# Side-chain preferences of a minibinder against a bacterial acyltransferase

## The target and its site

The target is 1-acyl-sn-glycerol-3-phosphate acyltransferase from Eubacteriales, an enzyme of phospholipid synthesis. The binder is a helical miniprotein of 67 residues.

Target sequence: MYKIIRFIGIIIGHLCFRFDIKGKENLNQENNFILAGNHRSNWDPIFLAMNLGTNVAFFAKKELYENPFMRFVLTKSNAIKVDREKADIKAIKDVMRTLKNGNNLIFFPEGTRNVDGTAKAKEGIHLIAKRTGTNIIPCHIETNYKLFSKVKITFGEIINVDEFEQFEGDFSENLMKRILSL

Starting binder sequence: MTFEEFKQAIKDYAEANPDSSDEIMDILLDHADDFTNDQFDEILAELVELSPDFQELLDFMRSFANV

Computed backbone of the complex, before any changes:
């Protein structure tokens, strides 16, 4: 079911948008990775997934499952349900299992910003990447999301988490700077 | 096992093992389907009361709240 939904999505995406892809060769990796991008629209996971194989997972907010159509699509997809309000141990376990099983993960670091001005509380993807031994590929999405508009996606070089964490500053902020520099 | 029994067992383990955040994280993950997110949040809050060293574990477990 997911393969059919993905194939239809790719066709619709190319009919609705003009894609300008740079650096796609950086996705040629022996091991799975976390694909980290900037986020402005619900289209963004779709735009990124179109460039990956069938072994890709992504986050879906718990509220999206309230719509019966979206619930069907998400349930048949590699979506990881997340609860925005509390500790979400099940989401963390699902992410770690997905990465250990060899799936790629689409992630948007902007959702982990520390809202009080300190950069400490929302670094979960950093720790998960370390515990699973999974590297990160940054990517930058540039589009106005209008029908038939250009969608430019630039994939950067793979980031080794152990090396990247040694830079000064917040891991997620440094990752976003890398993403936006592409 | 009831939630109160599980919570007390985690707290007893934390008191007996002062540098046990990784072990406690693994235990919570193993029981992820057994309790609610509210219940896990309660355990983590009480662990921070026992020792501030557990604040990082609490912060990690809340890290996907704004995905």
């Amino acid at each position: 079911m997911y393969k059919i939904i993905r194939f239809i999505g790719i066709i619709i995406g190319h009919l609705c948008f003009r894609f300008d892809i740079k650096g796609k060769e950086n996705l040629n990796q022996e091991n799975n990775f976390i694909l980290a991008g900037n986020h402005r629209s619900n289209w963004d996971p779709i735009f990124l997934a179109m460039n990956l194989g069938t072994n890709v997972a992504f986050f879906a907010k718990k509220e999206l499952y309230e719509n019966p159509f979206m619930r069907f699509v998400l349930t048949k997809s590699n979506a990881i349900k997340v609860d925005r309000e509390k500790a979400d141990i099940k989401a963390i376990k699902d992410v770690m299992r997905t990465l250990k099983n060899g799936n790629n993960l689409i992630f948007f670091p902007e959702g982990t910003r520390n809202v009080d001005g300190t950069a400490k509380a929302k670094e979960g993807i950093h720790l998960i990447a370390k515990r699973t031994g999974t590297n990160i590929i940054p990517c930058h999405i540039e589009t106005n999301y209008k029908l038939f508009s250009k969608v430019k996606i630039t994939f950067g070089e793979i980031i080794n988490v152990d090396e990247f964490e040694q830079f000064e500053g917040d891991f997620s902020e440094n990752l976003m700077k890398r993403i936006l520099s592409l | 096992m009831t939630f109160e029994e599980f919570k007390q067992a985690i707290k007893d383990y934390a008191e007996a093992n002062p540098d046990s955040s990784d072990e406690i994280m693994d235990i919570l993950l193993d029981h992820a389907d057994d309790f609610t997110n509210d219940q896990f949040d309660e355990i983590l809050a009480e662990l921070v009361e026992l020792s501030p060293d557990f604040q990082e574990l609490l912060d990690f477990m809340r890290s996907f709240a704004n995905v």

The site on the target comprises two helical stretches, Ile89 to Met96 and Gly124 to Arg131, a loop from Asp83 to Asp88, and a strand and loop region that includes Phe59, Phe107 and Phe108. All structures and outcomes here come from computational prediction, with no assay behind them. Each variant is compared with the parent sequence, meaning the best design up to that point.

## The target helices and the aromatic patch

The first variant combines Met25Leu, Leu29Met and Val67Gln. In the starting binder, Met25 rests on target Arg131, Leu29 on target Ile89, Ile92 and Lys93, and the terminal Val67 on target Phe59. For predicted binding, the combination is beneficial, and it becomes the parent sequence. Leu25 keeps its contact, while Met29 retains only target Ile89. Gln67 adds target Phe107 and Phe108 and hydrogen bonds to the latter's backbone. This anchoring may explain the gain, although no mutation is isolated.

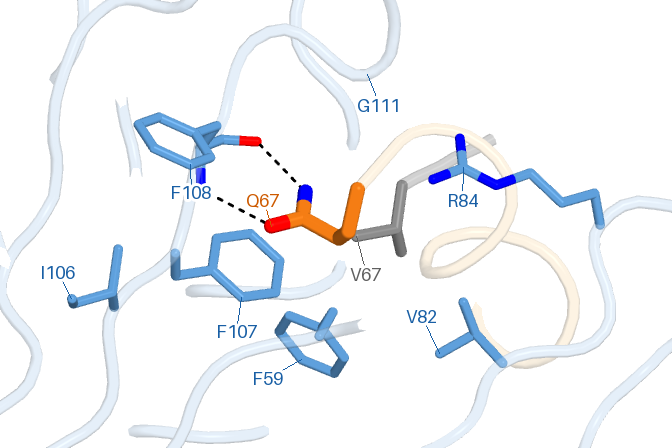
Val67Gln near target Phe59, Phe107 and Phe108, with the old side chain gray, the new one orange and target residues blue. Dashes in these pictures mark polar contacts in a single prediction; some don't hold up in repeat predictions, and the text doesn't count them.

Phe64Val shrinks a residue in the binder's fourth helix that touches target Phe59, Ile92, Val95, Phe107 and Ile128. The computed verdict is improved binding, and the mutation is kept. Valine retains only target Phe59 and Ile92, but binder Met29 gains target Ile92 and Lys93. A smaller hydrophobic group may let the neighbouring helix settle more closely.

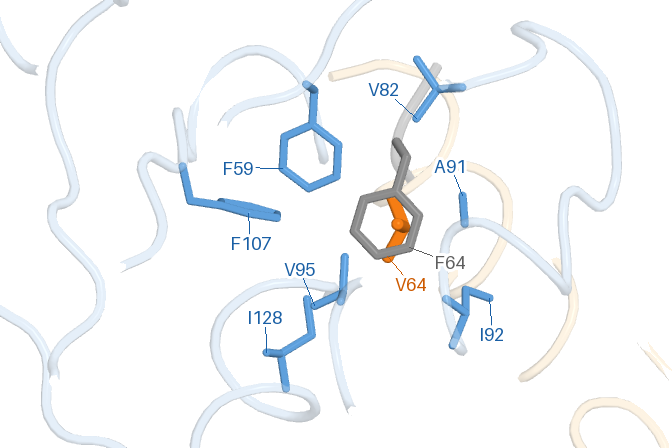
Phe64Val among target Phe59, Ile92, Val95, Phe107 and Ile128.

Met29His and Asp41Glu change the methionine lying on target Ile89, Ile92 and Lys93 and a third-helix aspartate that touches target Lys86 and hydrogen bonds to the Ala87 backbone. Predicted binding deteriorates sharply against the parent sequence. The binder shifts: His29 exchanges target Ile92 for Lys90, Glu41 has no stable partner, and binder Asp26 loses its salt bridge to target Arg131. A polar ring may fit poorly against isoleucine, though either mutation could contribute.

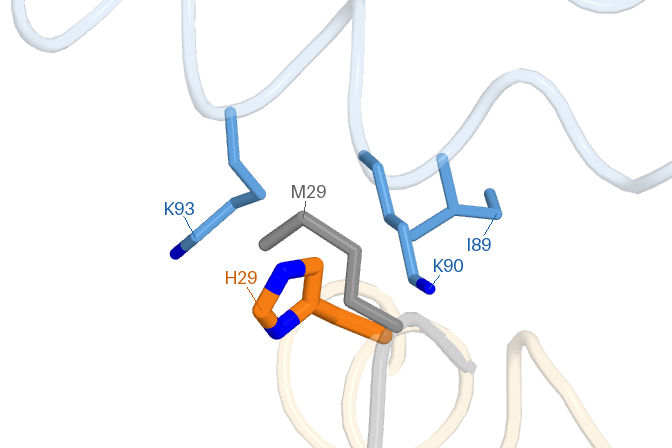
Met29His near target Ile89, Lys90 and Lys93, with the old binder laid onto the new pose.

The next variant joins Leu25Gln, Ser63Asn and Gln67Arg. Binder Leu25 lies on target Arg131, Ser63 touches target Thr112 and bonds to the Gly124 backbone, and Gln67 occupies the target's phenylalanine patch. For modelled binding, the set is very harmful. No reliable placement emerges, so the cause is uncertain, but putting a charge in the aromatic patch is one candidate.

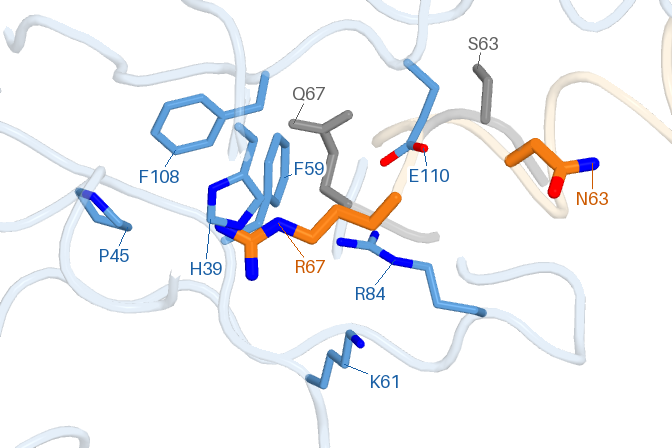
Gln67Arg and Ser63Asn with target His39, Phe59, Arg84 and Phe108.

Phe60Leu alters a fourth-helix residue that spans both target helices, touching Ile92, Gly124, Leu127 and Ile128. The predicted verdict is an improvement, and Leu60 enters the parent sequence. Leucine keeps the same partners, while binder Met29 gains target Met96. As at position 64, an aliphatic group seems to fit this surface better than a bulky ring.

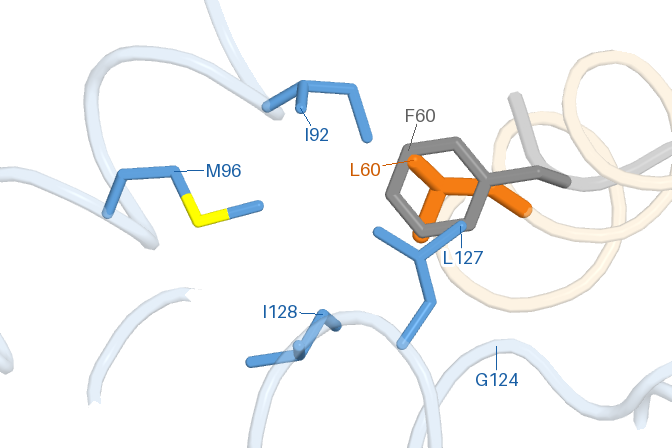
Phe60Leu among target Ile92, Met96, Gly124, Leu127 and Ile128.

Gln67Glu replaces the amide that lies against target Phe59, Phe107 and Phe108 and bonds to the Phe108 backbone. Computed binding falls far below that of the parent sequence, and the binder cannot be placed with confidence. Glutamate has nearly the same shape, so the likely problem is its charge in a nonpolar setting, or its inability to donate a hydrogen bond.

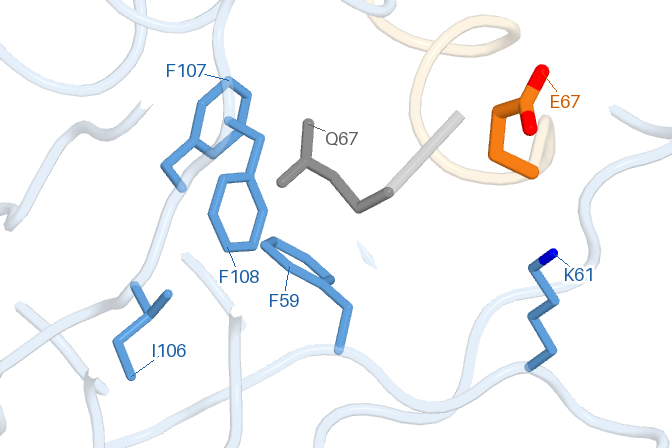
Gln67Glu laid onto the earlier design's pose, near target Phe59, Phe107 and Phe108.

## Along the binder's fourth helix

Arg62Asn changes a residue with no persistent target contact. For predicted binding, the mutation is inconsequential, and it is not retained. Asparagine also finds no partner, suggesting that this position contributes little to the interface.

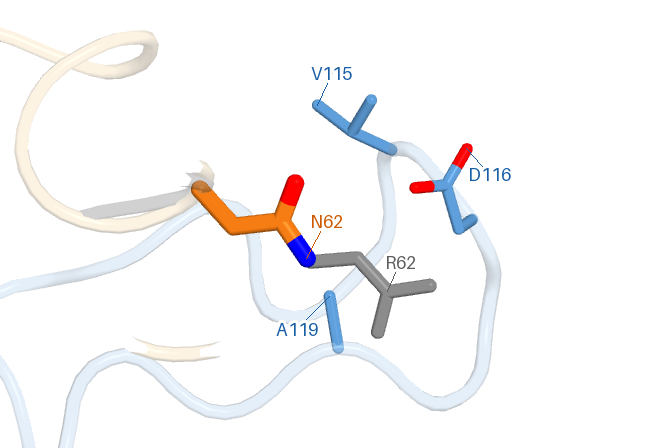
Arg62Asn with target Val115, Asp116 and Ala119.

Met61Ala trims a side chain that touches target Ala87, Ile89 and Ile92. The computed verdict is steady binding, so methionine stays. Alanine keeps target Ala87 and forms a backbone-to-backbone hydrogen bond with target Asp88, while binder Val64 gains target Ala91. These adjustments may offset the lost packing.

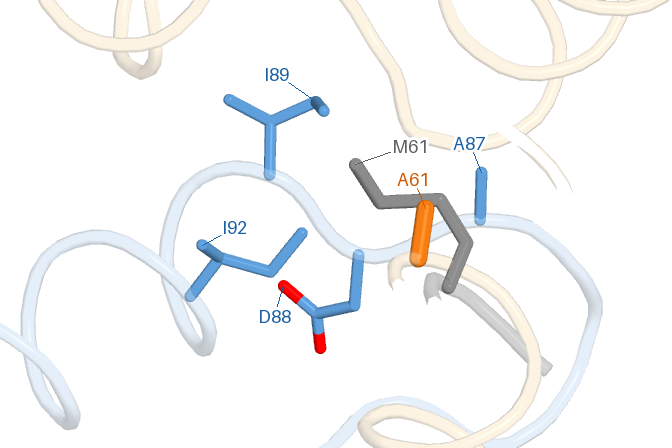
Met61Ala beside target Ala87, Asp88, Ile89 and Ile92.

Ala65Asp puts a carboxylate where a methyl group rests on target Arg84. Predicted binding deteriorates greatly against the parent sequence. Aspartate only grazes target Asp83 and Arg84, and binder Asn37 loses its hydrogen bond to that Asp83. No salt bridge forms despite the nearby arginine, and repulsion from the target aspartate may disturb the fit.

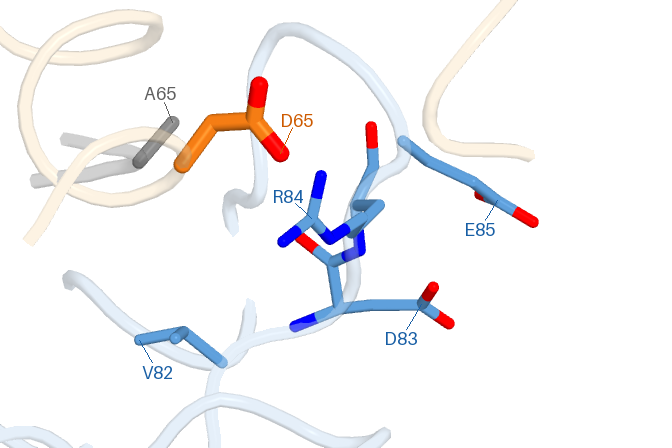
Ala65Asp beside target Val82, Asp83, Arg84 and Glu85.

Asp59Glu, at a binder position without a stable partner, is next paired with Met61Ala, which again removes the methionine from target Ala87, Ile89 and Ile92. For modelled binding, the pair makes little difference and is not kept. Ala61 holds target Ala87, and binder Val64 again reaches target Ala91, consistent with similar compensation.

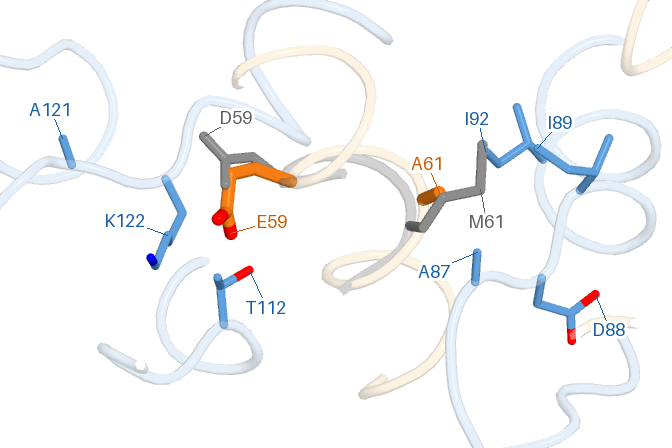
Met61Ala and Asp59Glu with target Ala87, Ile89, Ile92 and Lys122.

Asp59Glu alone lengthens the same unengaged binder side chain. The predicted verdict is again steady, leaving the parent sequence unchanged. Glutamate merely brushes target Glu123 and Gly124, probably too lightly to matter.

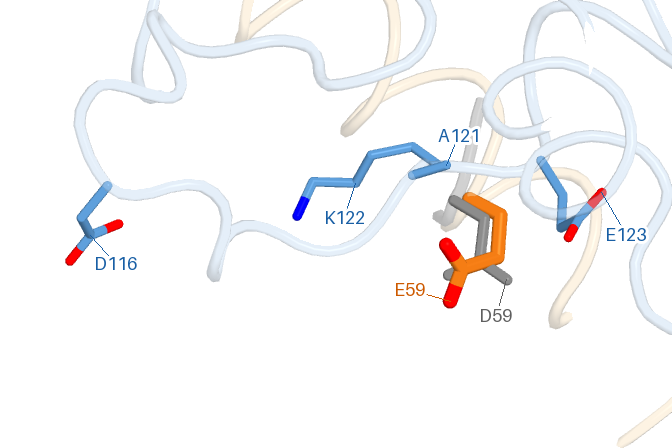
Asp59Glu near target Ala121, Lys122 and Glu123.

## The target loops and adjoining surfaces

Asp41Tyr replaces the binder aspartate that touches target Lys86 and bonds to the Ala87 backbone. Computed binding holds level with the parent sequence, which is retained. Tyrosine only skims target Ala87, so the hydrogen bond appears dispensable.

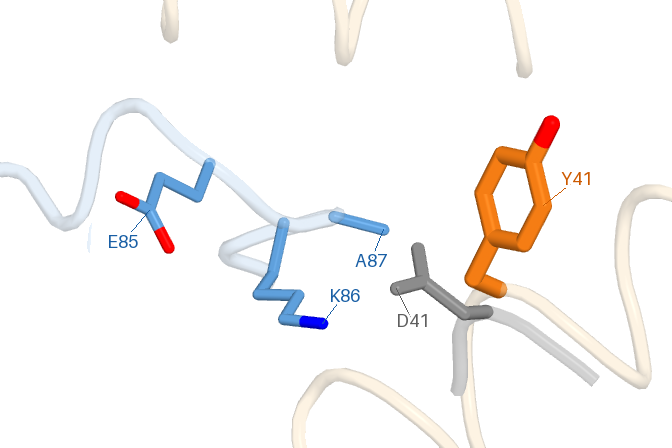
Asp41Tyr beside target Glu85, Lys86 and Ala87.

Asn66Lys changes the end of the binder's fourth helix, where asparagine touches target Gly111. For predicted binding, the mutation is neutral and is not carried forward. Lysine reaches target Thr112 as well, but this added contact apparently contributes little.

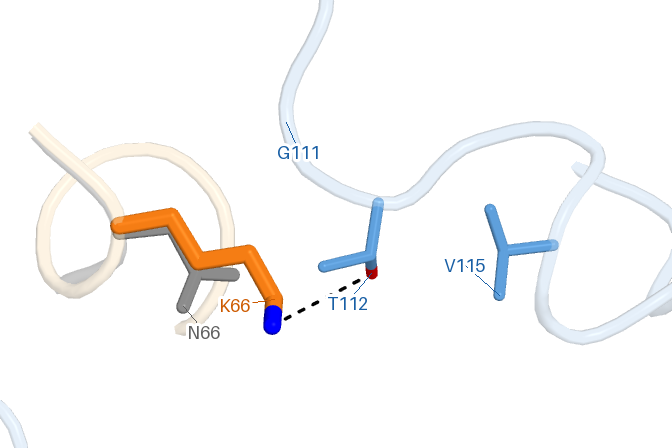
Asn66Lys near target Gly111, Thr112 and Val115.

Asn37Tyr, Phe40Met and Gln67Phe come together. Binder Asn37 bonds to target Asp83 and touches Lys86 and Ala87 in the same loop, Phe40 rests on target Ile89, and Gln67 sits in the aromatic patch. The computed verdict is much worse binding, with no dependable pose. Losing the hydrogen bonds of both amides is a plausible cause, but the individual effects cannot be separated.

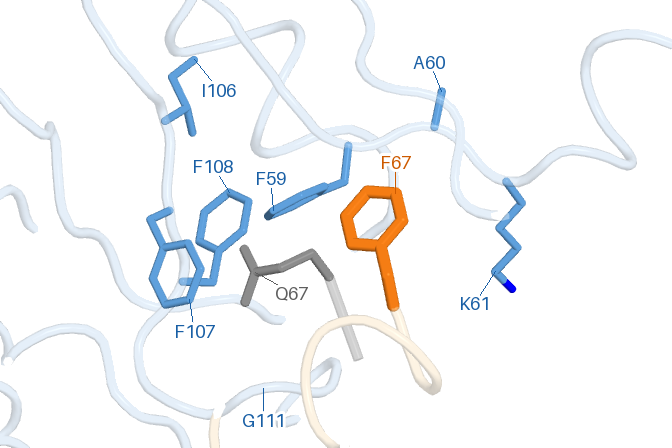
Gln67Phe with target Phe59, Ile106, Phe107 and Phe108.

Asp41Glu, now alone, extends the side chain that meets target Lys86 and Ala87. Predicted binding holds steady, and the parent sequence stands. Glutamate preserves the bond to the target Ala87 backbone. This tolerance points to histidine as the likelier problem in the earlier Met29His and Asp41Glu pair, although the parent sequence has since changed.

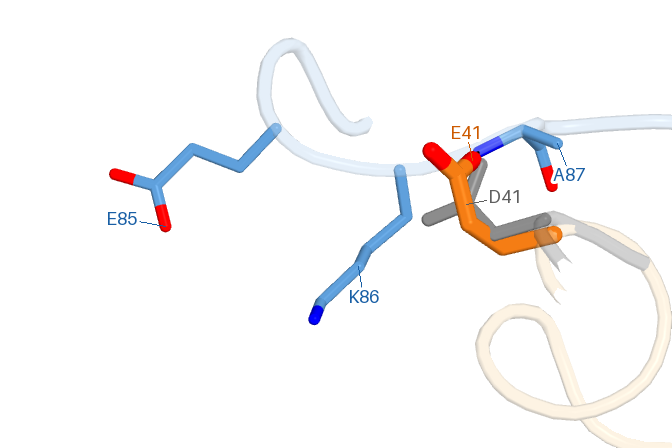
Asp41Glu beside target Glu85, Lys86 and Ala87.

Asp41Tyr and Met61Ala together replace the aspartate on target Lys86 and Ala87 and the methionine on target Ala87, Ile89 and Ile92. For modelled binding, the pair is beneficial and forms the new parent sequence. Tyr41 lies against target Lys86 and Ala61 against target Ala87. Binder Asn37 gains target Glu85 and Asp88, while binder Asp38 loses its salt bridge to target Lys86 and approaches the like-charged Glu85. These mixed changes do not clearly explain the gain. Since neither mutation helps alone, the loop may sit better only when both neighbours change.

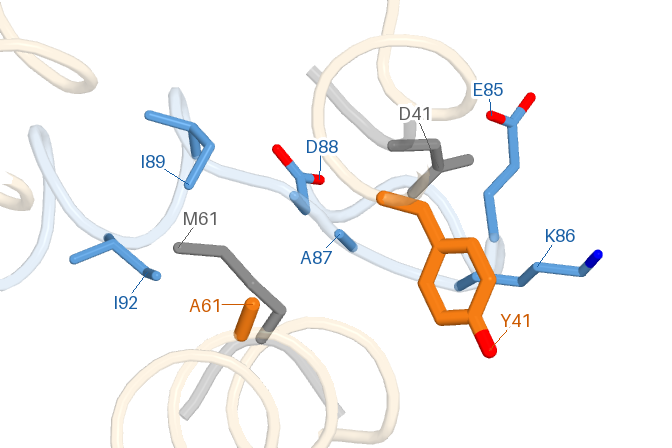
Met61Ala and Asp41Tyr around target Lys86, Ala87, Ile89 and Ile92.

Tyr41Phe and Gln67His remove the hydroxyl from the ring on target Lys86 and replace the amide in the aromatic patch. The predicted verdict is far weaker binding. Yet both new residues keep their predecessors' partners, including the hydrogen bond to the target Phe108 backbone. The contacts leave this loss unexplained.

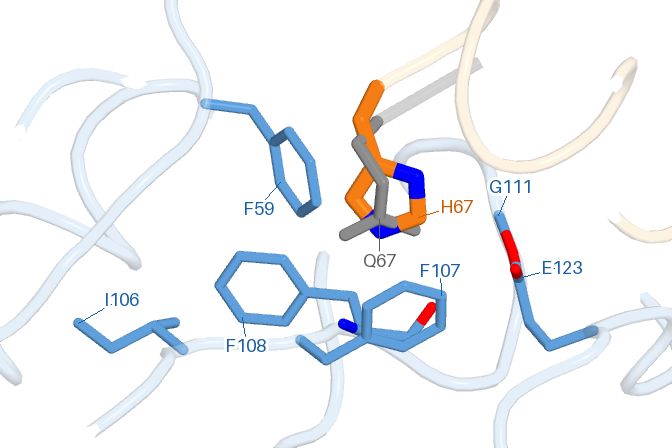
Gln67His among target Phe59, Phe107 and Phe108.

Met29Tyr places a ring where binder methionine lies along target Ile92, Lys93 and Met96. Computed binding deteriorates severely against the parent sequence. Tyrosine instead meets target Lys90, Lys93 and Arg97 and bonds to target Asp94, while binder Asp22, Leu25 and Asp26 lose interactions with target Arg131. The ring probably displaces the second helix, at a cost that its new polar contacts cannot repay.

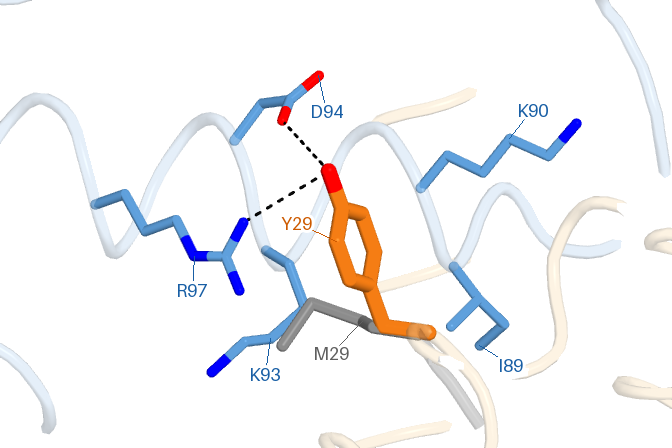
Met29Tyr near target Lys90, Lys93, Asp94 and Arg97, with the old binder laid onto the new pose.

## The interface as a whole

The best design carries Met25Leu, Leu29Met, Asp41Tyr, Phe60Leu, Met61Ala, Phe64Val and Val67Gln. It is predicted to bind far better than the starting binder, and its interface is modelled with confidence.

Final binder sequence: MTFEEFKQAIKDYAEANPDSSDEILDILMDHADDFTNDQFYEILAELVELSPDFQELLDLARSVANQ

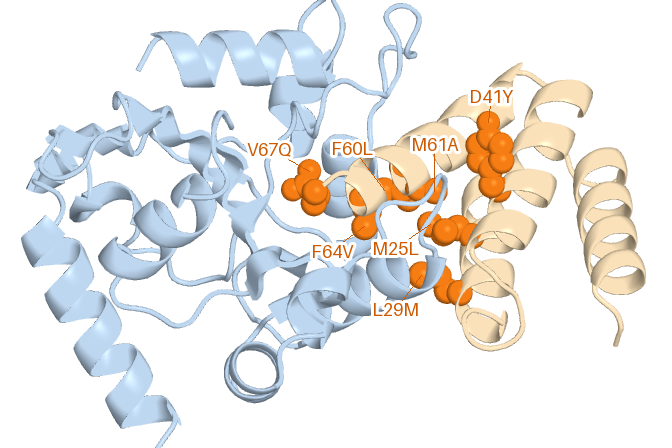
The final complex, with the target pale blue, the binder pale orange and side chains that differ from the start as orange spheres.

The predictions favor an aliphatic core around target Ile92, supplied by binder Met29, Leu60 and Val64. Leucine at 60 and valine at 64 each outperform phenylalanine, and both variants with a ring at 29 fare badly. Around this core, binder Asp22 and Asp26 pair with target Arg131, Asp33 pairs with target Lys90, and Leu28 and Phe40 cover target Ile89, although none of these is tested alone.

Along the target's Asp83 to Asp88 loop, the models favor binder Tyr41 together with Ala61, while retaining a hydrogen-bonding Asn37 and a small, uncharged Ala65. At the aromatic patch they favor binder Gln67, a neutral amide that both packs and bonds to the backbone. Every variant replacing it is far worse, though only glutamate is tested in isolation. Binder positions 59, 62 and 66 tolerate the polar substitutions tried. The clearest changes to avoid, by these predictions, are an acid at 65 or 67 and a bulky ring at 29, 60 or 64.